# Redesigning a minibinder against VapC4

The target is the putative ribonuclease VapC4 from Candidatus Altarchaeales.

Target sequence: MCCVLCFFTYFIMKKVIIDTNFLLIPEKFHLDIFYEISLLVPGCEFIVMDGTFRELEGIKKDRNAANISLKILEKFKDKYTVYESNKDKNYKTVDEEILDVANDNSFIVCTDDKDLKRKLKEIDVGTITLKHKSRIDFG

Starting binder: SREREEMRQLFRVIFEALEALKDHLSPRDYERAMRQAEEQREELRSGRRVFEFLAFLMVRLAKLGGPEARRIVEEYGQRLIDIYEAGQ

In silico complex, binder last:
Amino acid sequence: MCCVLCFFTYFIMKKVIIDTNFLLIPEKFHLDIFYEISLLVPGCEFIVMDGTFRELEGIKKDRNAANISLKILEKFKDKYTVYESNKDKNYKTVDEEILDVANDNSFIVCTDDKDLKRKLKEIDVGTITLKHKSRIDFG
Amino acid sequence: SREREEMRQLFRVIFEALEALKDHLSPRDYERAMRQAEEQREELRSGRRVFEFLAFLMVRLAKLGGPEARRIVEEYGQRLIDIYEAGQ
Repeated sequence: MCCVLCFFTYFIMKKVIIDTNFLLIPEKFHLDIFYEISLLVPGCEFIVMDGTFRELEGIKKDRNAANISLKILEKFKDKYTVYESNKDKNYKTVDEEILDVANDNSFIVCTDDKDLKRKLKEIDVGTITLKHKSRIDFG
Repeated sequence: SREREEMRQLFRVIFEALEALKDHLSPRDYERAMRQAEEQREELRSGRRVFEFLAFLMVRLAKLGGPEARRIVEEYGQRLIDIYEAGQ
């Protein structure tokens, strides 16, 4: 066998979905979420749902937070992949889509939404959250 | 249950590994790893999620602690793998 670290690294290849509300953390708490998450989940692929963009665009004229989130997404566009929604499924919310997509062993979801976090735990999906307004950690 | 015993064995090994790693990590990194492991022991409900968490932790600790930490991670990591594979 090559090495134990090689086994672990291959075993834990994960895709990390960043929920819309998590995108405000850099501005509110001065944390580089991509750096901090990569310390927890080395080598992960960062995912932003394409529905996140539609959600933010739909409210940006009414919510300054949505404009800030869109600027953060543009600033870090080279750090993540956009997950294209399945056109054959008519999800009512991005959260509904996250729950459907993440229901396998390949995903971890970054979210501060307590309701989404609870639902993810019910289907045994790992979560990352902001703890104590200062630390990004497994939820 | 068999899965609960597997999870207990996995956590026993990780806490032994953390003690061996203590002198090769900054106090901050050691305390953070200990807190994280204690929290996840209370939160995780499946052997697969426990093993995944411990794999993430061991990779991170090997990077933070340098060559001696890497050697310790290799030794204790093999024990984690053996426990997990025995439960498959």

All structures and outcomes here were computed, and none was measured experimentally.

## Trial 1

Changing binder Phe51 to Tyr, Ala55 to Gln and Phe56 to Tyr made predicted binding much weaker than for the template (the best design so far, here the starting binder). These helix 3 residues had covered greasy target side chains, including Phe7, Phe8, Phe11 and Ile12. The variant could not be placed reliably, perhaps because burying polar groups is costly.

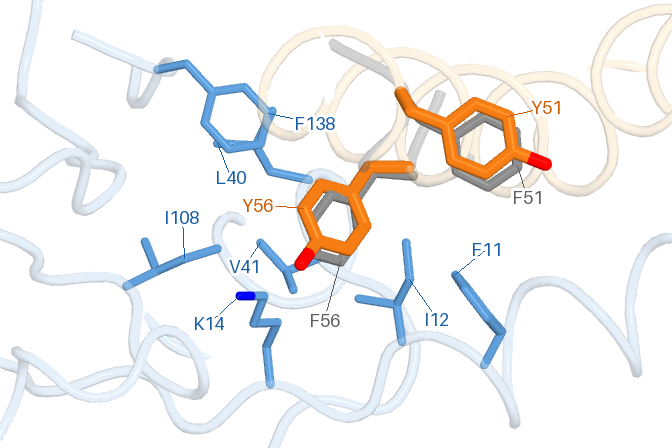
Binder Phe51 to Tyr and Phe56 to Tyr by target Phe11, Ile12 and Phe138, with old side chains gray, new ones orange and target residues blue. Throughout, dashed lines are the polar contacts of just the one model drawn; the description keeps to bonds found in a majority of the models.

## Trial 2

With Val59 to Arg and Ile81 to Val, the binder was predicted to bind far worse. Arg59 reached target Thr9 and Pro42 but left Phe8, while the shorter Val81 lost target Val4. A new hydrogen bond to Thr9 apparently could not repay the lost hydrophobic contact.

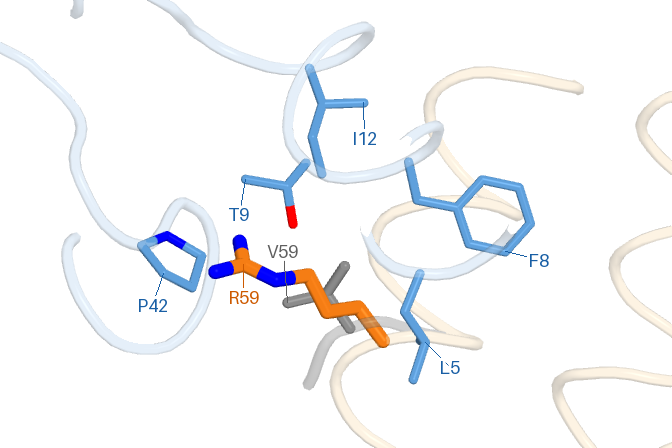
Binder Val59 to Arg near target Phe8, Thr9 and Pro42.

## Trial 3

Arg32 to Gln, Gln40 to Trp and Tyr84 to Phe together reduced predicted binding. The first two positions, on helix 2, had only grazed the target. Position 84 and binder Glu52 both lost contact with target Phe11, a possible cause.

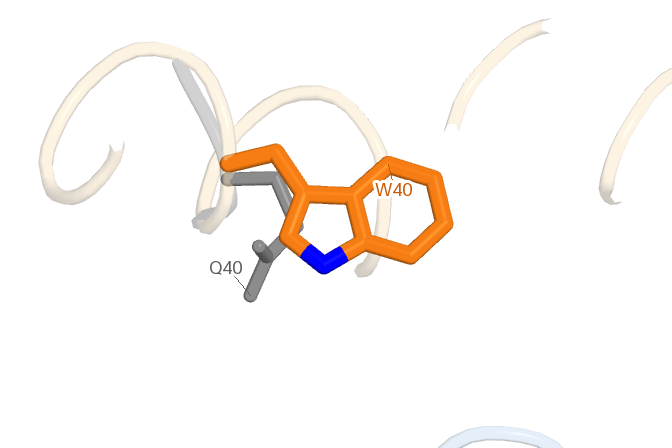
Binder Gln40 to Trp, with the old binder superimposed on the new pose and no target residue close enough to draw.

## Trial 4

Gln36 to Tyr, Phe51 to Gln and Glu52 to Ala were predicted to be very harmful. No dependable pose emerged. The substitutions removed side chains that had hydrogen-bonded to target Asp137, covered its aromatic patch and paired with its Lys14, so any could have been responsible.

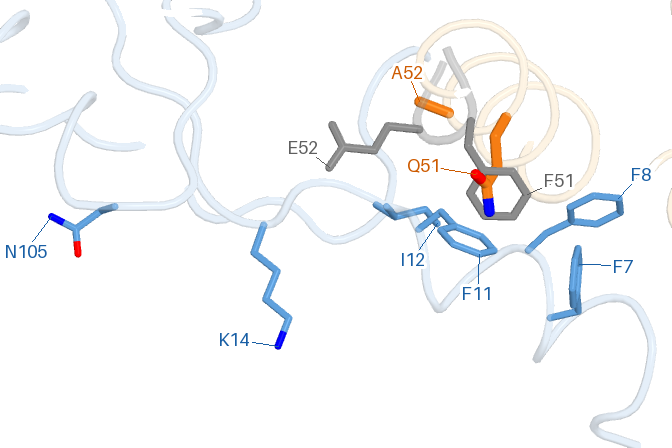
Binder Phe51 to Gln and Glu52 to Ala by target Phe7, Phe8, Phe11 and Lys14.

## Trial 5

Predicted binding fell sharply with Gln36 to Glu, Arg49 to Glu and Gln78 to Arg. Gln78 had rested against target Val4, while Gln36 and Arg49 had hydrogen-bonded near target Asp137 and Asp124. Acids there might be repelled, though the pose was too uncertain to tell.

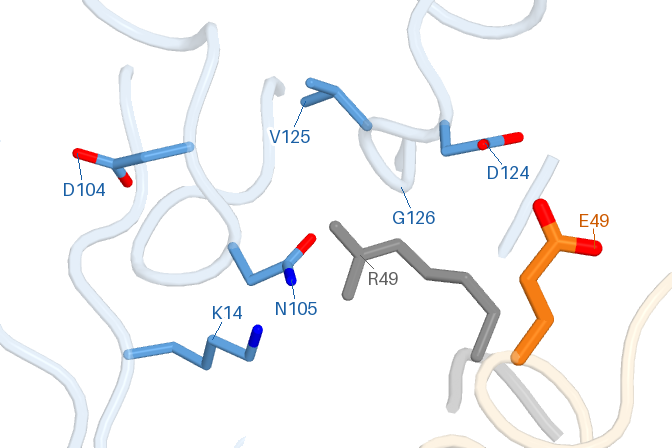
Binder Arg49 to Glu near target Lys14, Asn105 and Asp124.

## Trial 6

The pair Glu43 to Asp and Arg49 to Ile was predicted to destabilize the complex. Asp43 kept the salt bridge to target Lys121. Ile49 still touched target Asp124 but could not hydrogen-bond to its backbone or to Asn105, and binder Ser46 lost its bond to Asp124. That polar network probably mattered.

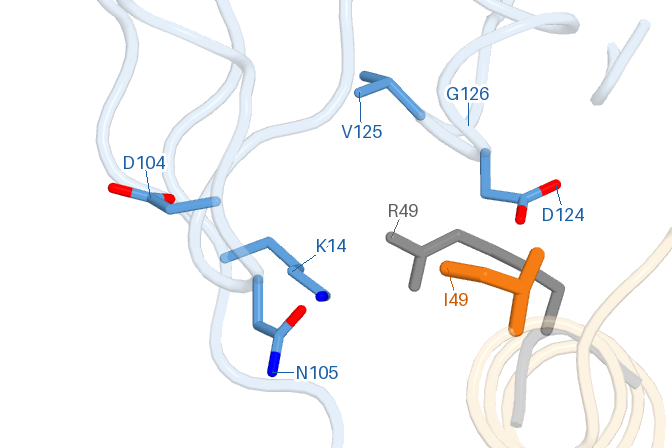
Binder Arg49 to Ile near target Asn105 and Asp124.

## Trial 7

Glu38 to Arg and Tyr84 to Trp improved predicted binding, and this variant became the template. Position 38 had no lasting target contact in either form. On helix 4, Trp84 lay against target Phe11 as tyrosine had; its broader ring may have covered it better, although neither substitution was tested alone.

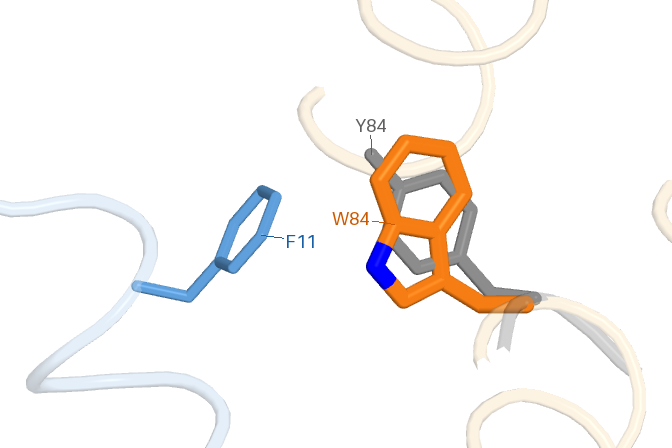
Binder Tyr84 to Trp beside target Phe11.

## Trial 8

Predicted binding was much weaker after Arg60 to Glu, Arg70 to Lys and Val73 to Ser. Arg60 had skimmed target Leu39 and Leu40, and the other two had met target Leu5. Serine offers a leucine little nonpolar surface, but without a trustworthy pose the cause stayed open.

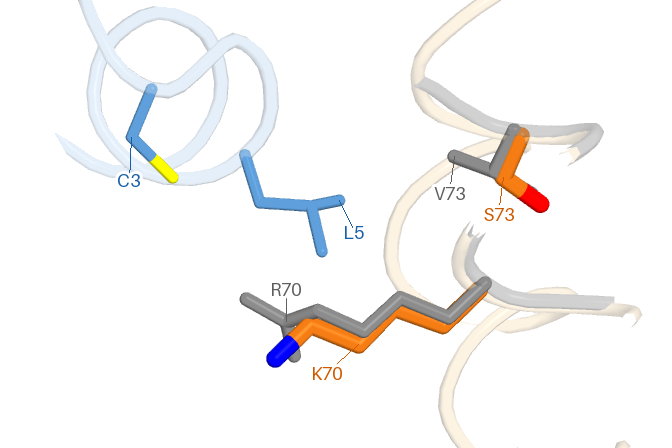
Binder Arg70 to Lys and Val73 to Ser by target Cys3 and Leu5, with the variant overlaid on the template's pose.

## Trial 9

A variant carrying Arg32 to Val, Glu39 to Val and Glu43 to Tyr was predicted to bind far worse. Its placement was uncertain. Glu39 had formed salt bridges with target Lys131 and Arg135, and Glu43 had sat near Lys121, so removing both acids plausibly spoiled the charge match.

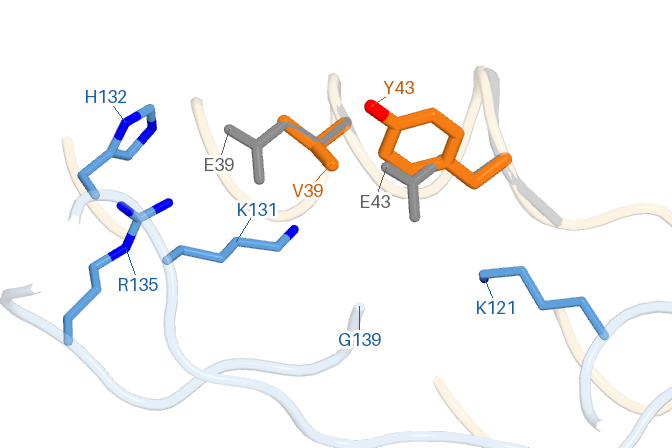
Binder Glu39 to Val and Glu43 to Tyr by target Lys121, Lys131 and Arg135, with the variant overlaid on the template's pose.

## Trial 10

Gln36 to Val, Gln40 to Trp and Gly77 to Ile greatly reduced predicted binding. Hydrogen bonds to target Asp137 and the Phe138 backbone disappeared, though Trp40 still leaned on Phe138. Ile77 merely brushed target Val4. Helix 3 also lost contacts with target Phe7, Phe11 and Ile108, suggesting a shifted fit.

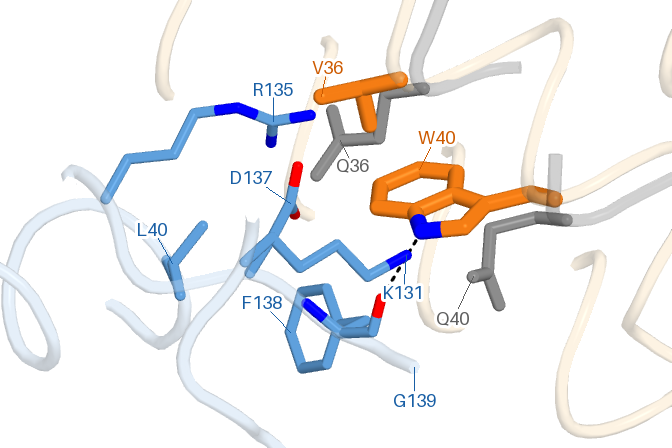
Binder Gln36 to Val and Gln40 to Trp near target Asp137 and Phe138.

## Trial 11

Together, Glu39 to Gln, Ser46 to Phe and Phe51 to Leu were predicted to destabilize the complex severely. Gln39 traded salt bridges for hydrogen bonds to target Lys131 and the Phe138 backbone. Phe46, in a loop, gave up serine's bond to target Asp124. Leu51 kept target Phe11 but lost Phe7 and Phe8, suggesting that hydrophobicity alone was insufficient there.

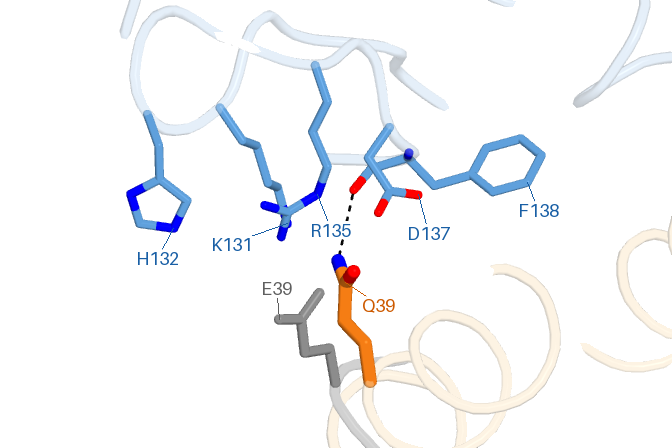
Binder Glu39 to Gln near target Lys131, Arg135 and Phe138.

## Trial 12

Glu52 to Asp with Gly77 to Asn left predicted binding much weaker. No pose was convincing. Aspartate kept the charge but may have been too short to lie along target Phe11 and reach Lys14. Alternatively, Asn77 may have been too polar or bulky near target Val4 and Phe8.

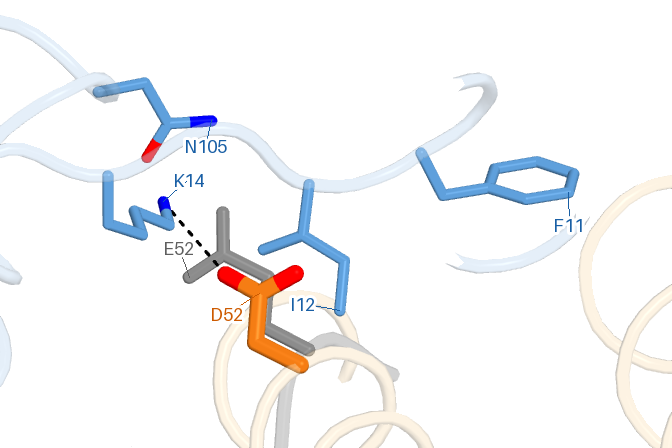
Binder Glu52 to Asp by target Phe11 and Lys14.

## Trial 13

Lys22 to Arg, Phe56 to Met and Ala69 to Val gave stronger predicted binding and were carried forward. Only position 56 consistently touched the target. Met56 retained target Ile12, Val41, Ile108 and Phe138, left Lys14 and added Pro42, which binder Val59 now reached too. Flexible methionine may have fitted this hydrophobic site better, though the other substitutions could have contributed.

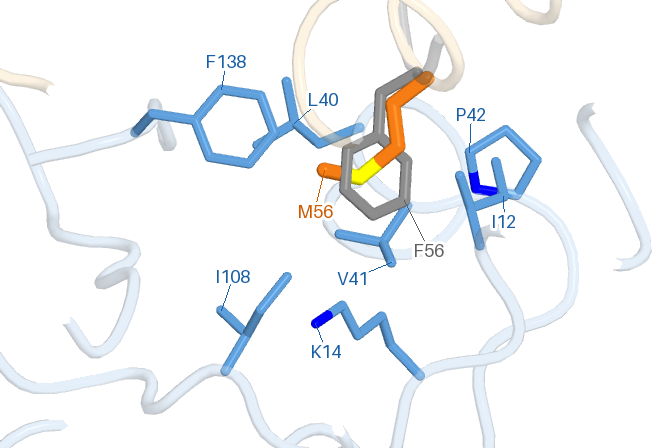
Binder Phe56 to Met among target Ile12, Val41, Pro42, Ile108 and Phe138.

## Trial 14

Predicted binding was essentially unchanged by Met58 to Phe, Val59 to Ile and Val73 to Ile, so the template stayed. Phe58 still met target Phe8, Ile59 met Phe8 and Pro42, and Ile73 remained marginal. These sites seemed tolerant of larger nonpolar side chains.

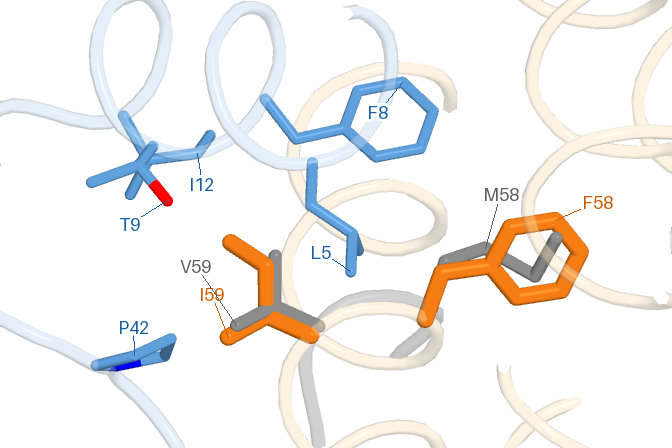
Binder Met58 to Phe and Val59 to Ile near target Phe8 and Pro42.

## Trial 15

The combination of Glu52 to Ala, Arg60 to Gln and Ile81 to Met was predicted to be very harmful. The binder had no well-defined placement. Alanine could not supply the salt bridge to target Lys14, and methionine may not have matched isoleucine's fit against target Val4, Phe7 and Phe8.

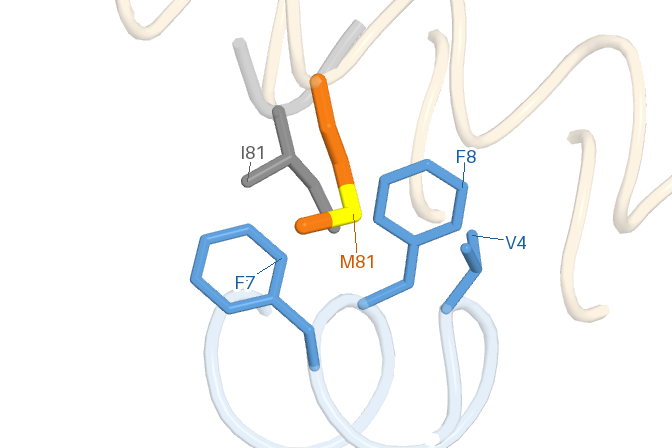
Binder Ile81 to Met by target Val4, Phe7 and Phe8.

## Trial 16

With Arg32 to Phe and Glu52 to Lys, predicted binding dropped steeply. Phe32 stayed clear of the target. Lys52 kept target Phe11 and hydrogen-bonded to the Asn105 backbone, but the charge reversal ended the Lys14 salt bridge, a likely cost. Binder Glu43 also parted from target Lys121.

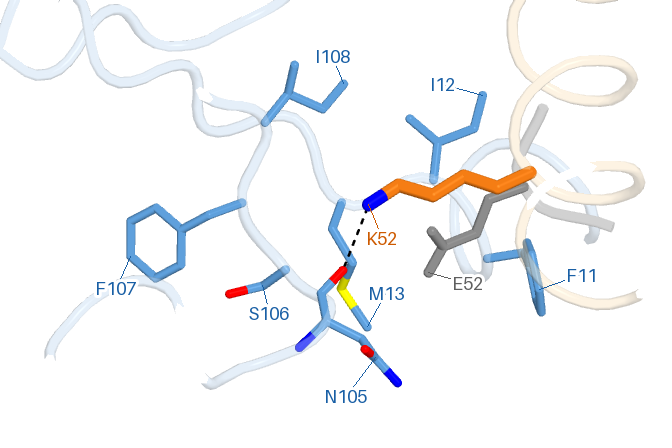
Binder Glu52 to Lys near target Phe11 and Asn105.

## Trial 17

Ile14 to Phe, Val59 to Ile and Lys63 to Glu were jointly predicted to be helpful, giving a new template. Ile59 met target Phe8 and Pro42 as valine had, while Phe14 and Glu63 made no persistent target contact. Binder Gln40 and Arg60 settled against target Phe138 and Leu39, respectively. The contacts did not clearly explain the gain, and Ile59 had also appeared in the neutral trial 14.

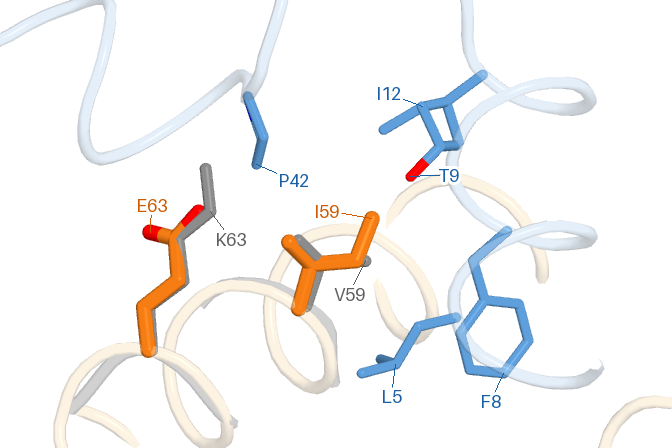
Binder Val59 to Ile and Lys63 to Glu, with target Phe8, Thr9 and Pro42.

## Trial 18

The binder with Glu43 to Tyr and Ile81 to Tyr was predicted to bind much worse. Tyr43 touched target Lys121 without a salt bridge. Tyr81 kept target Phe7 but lost Val4 and Phe8, perhaps because its ring suited the space poorly. Binder Arg49 also lost its bond to target Asn105.

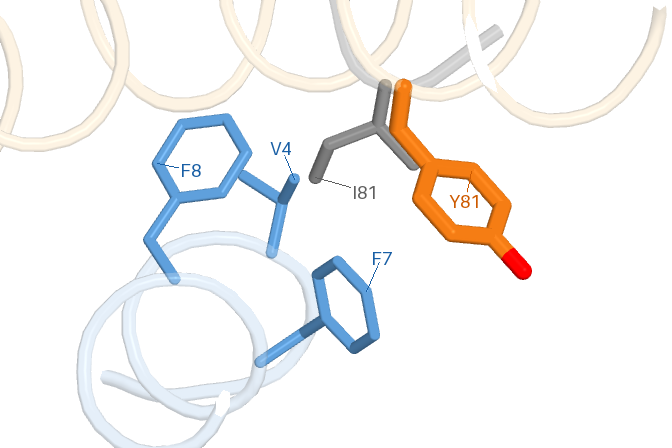
Binder Ile81 to Tyr by target Val4, Phe7 and Phe8.

## Trial 19

Gln36 to Tyr, Arg49 to Asp and Phe53 to Gln weakened predicted binding greatly. All three positions disengaged, giving up hydrogen bonds to target Asp137, Asn105 and Asp124 and nonpolar contact with Phe138. Binder Glu39 also lost target Lys131, so the disruption seemed to spread.

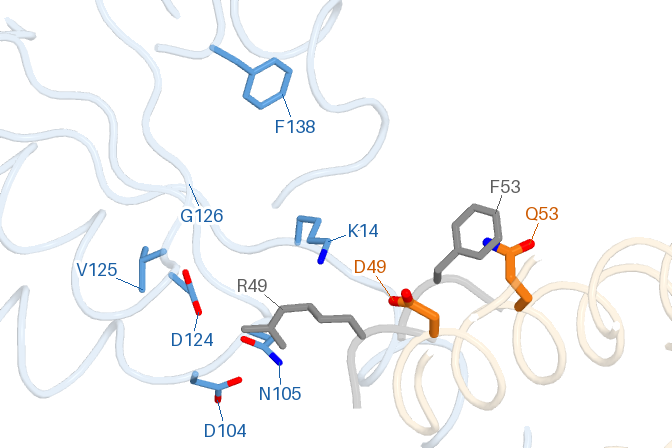
Binder Arg49 to Asp and Phe53 to Gln near target Asn105, Asp124 and Phe138.

## What the target wants from a binder

The best design came from trial 17, retained the substitutions of trials 7 and 13, and was predicted to bind far better than the starting binder.

Final binder: SREREEMRQLFRVFFEALEALRDHLSPRDYERAMRQAREQREELRSGRRVFEFLAMLMIRLAELGGPEVRRIVEEYGQRLIDIWEAGQ

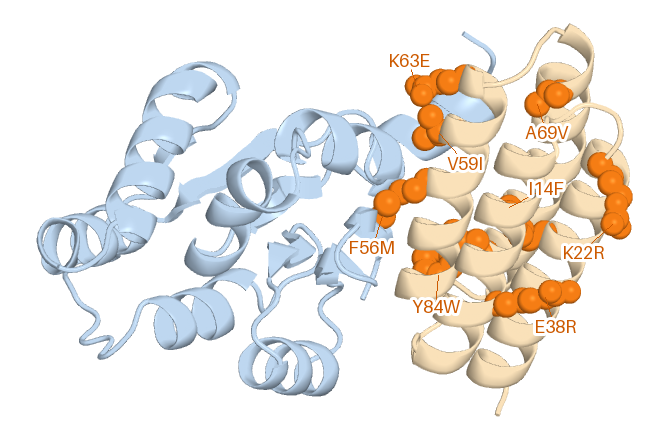
The final complex, with the target pale blue, the binder pale orange and side chains that differ from the start as orange spheres.

The predictions favored a hydrophobic center on binder helices 3 and 4. Phe51 and Ile81 covered the target helix around Phe7 and Phe8, Trp84 met target Phe11, and Phe53 met target Phe138. Flexible Met56 fitted among target Ile12, Val41 and Pro42, while positions 58 and 59 accepted more than one nonpolar shape.

Around that center, the predictions favored matched polar partners: binder Glu52, Glu39 and Glu43 for target Lys14, Lys131 and Lys121, respectively. Hydrogen bonds ran from binder Gln36 to target Asp137, Ser46 to Asp124, and Arg49 to Asn105 and the Asp124 backbone.

Because substitutions always came in groups, single-position preferences remain inferences. The predictions argued against adding polar groups to the center, removing the paired acids, or replacing Gln36, Arg49, Phe51, Glu52 or Ile81, where even conservative swaps appeared only in variants predicted to bind worse.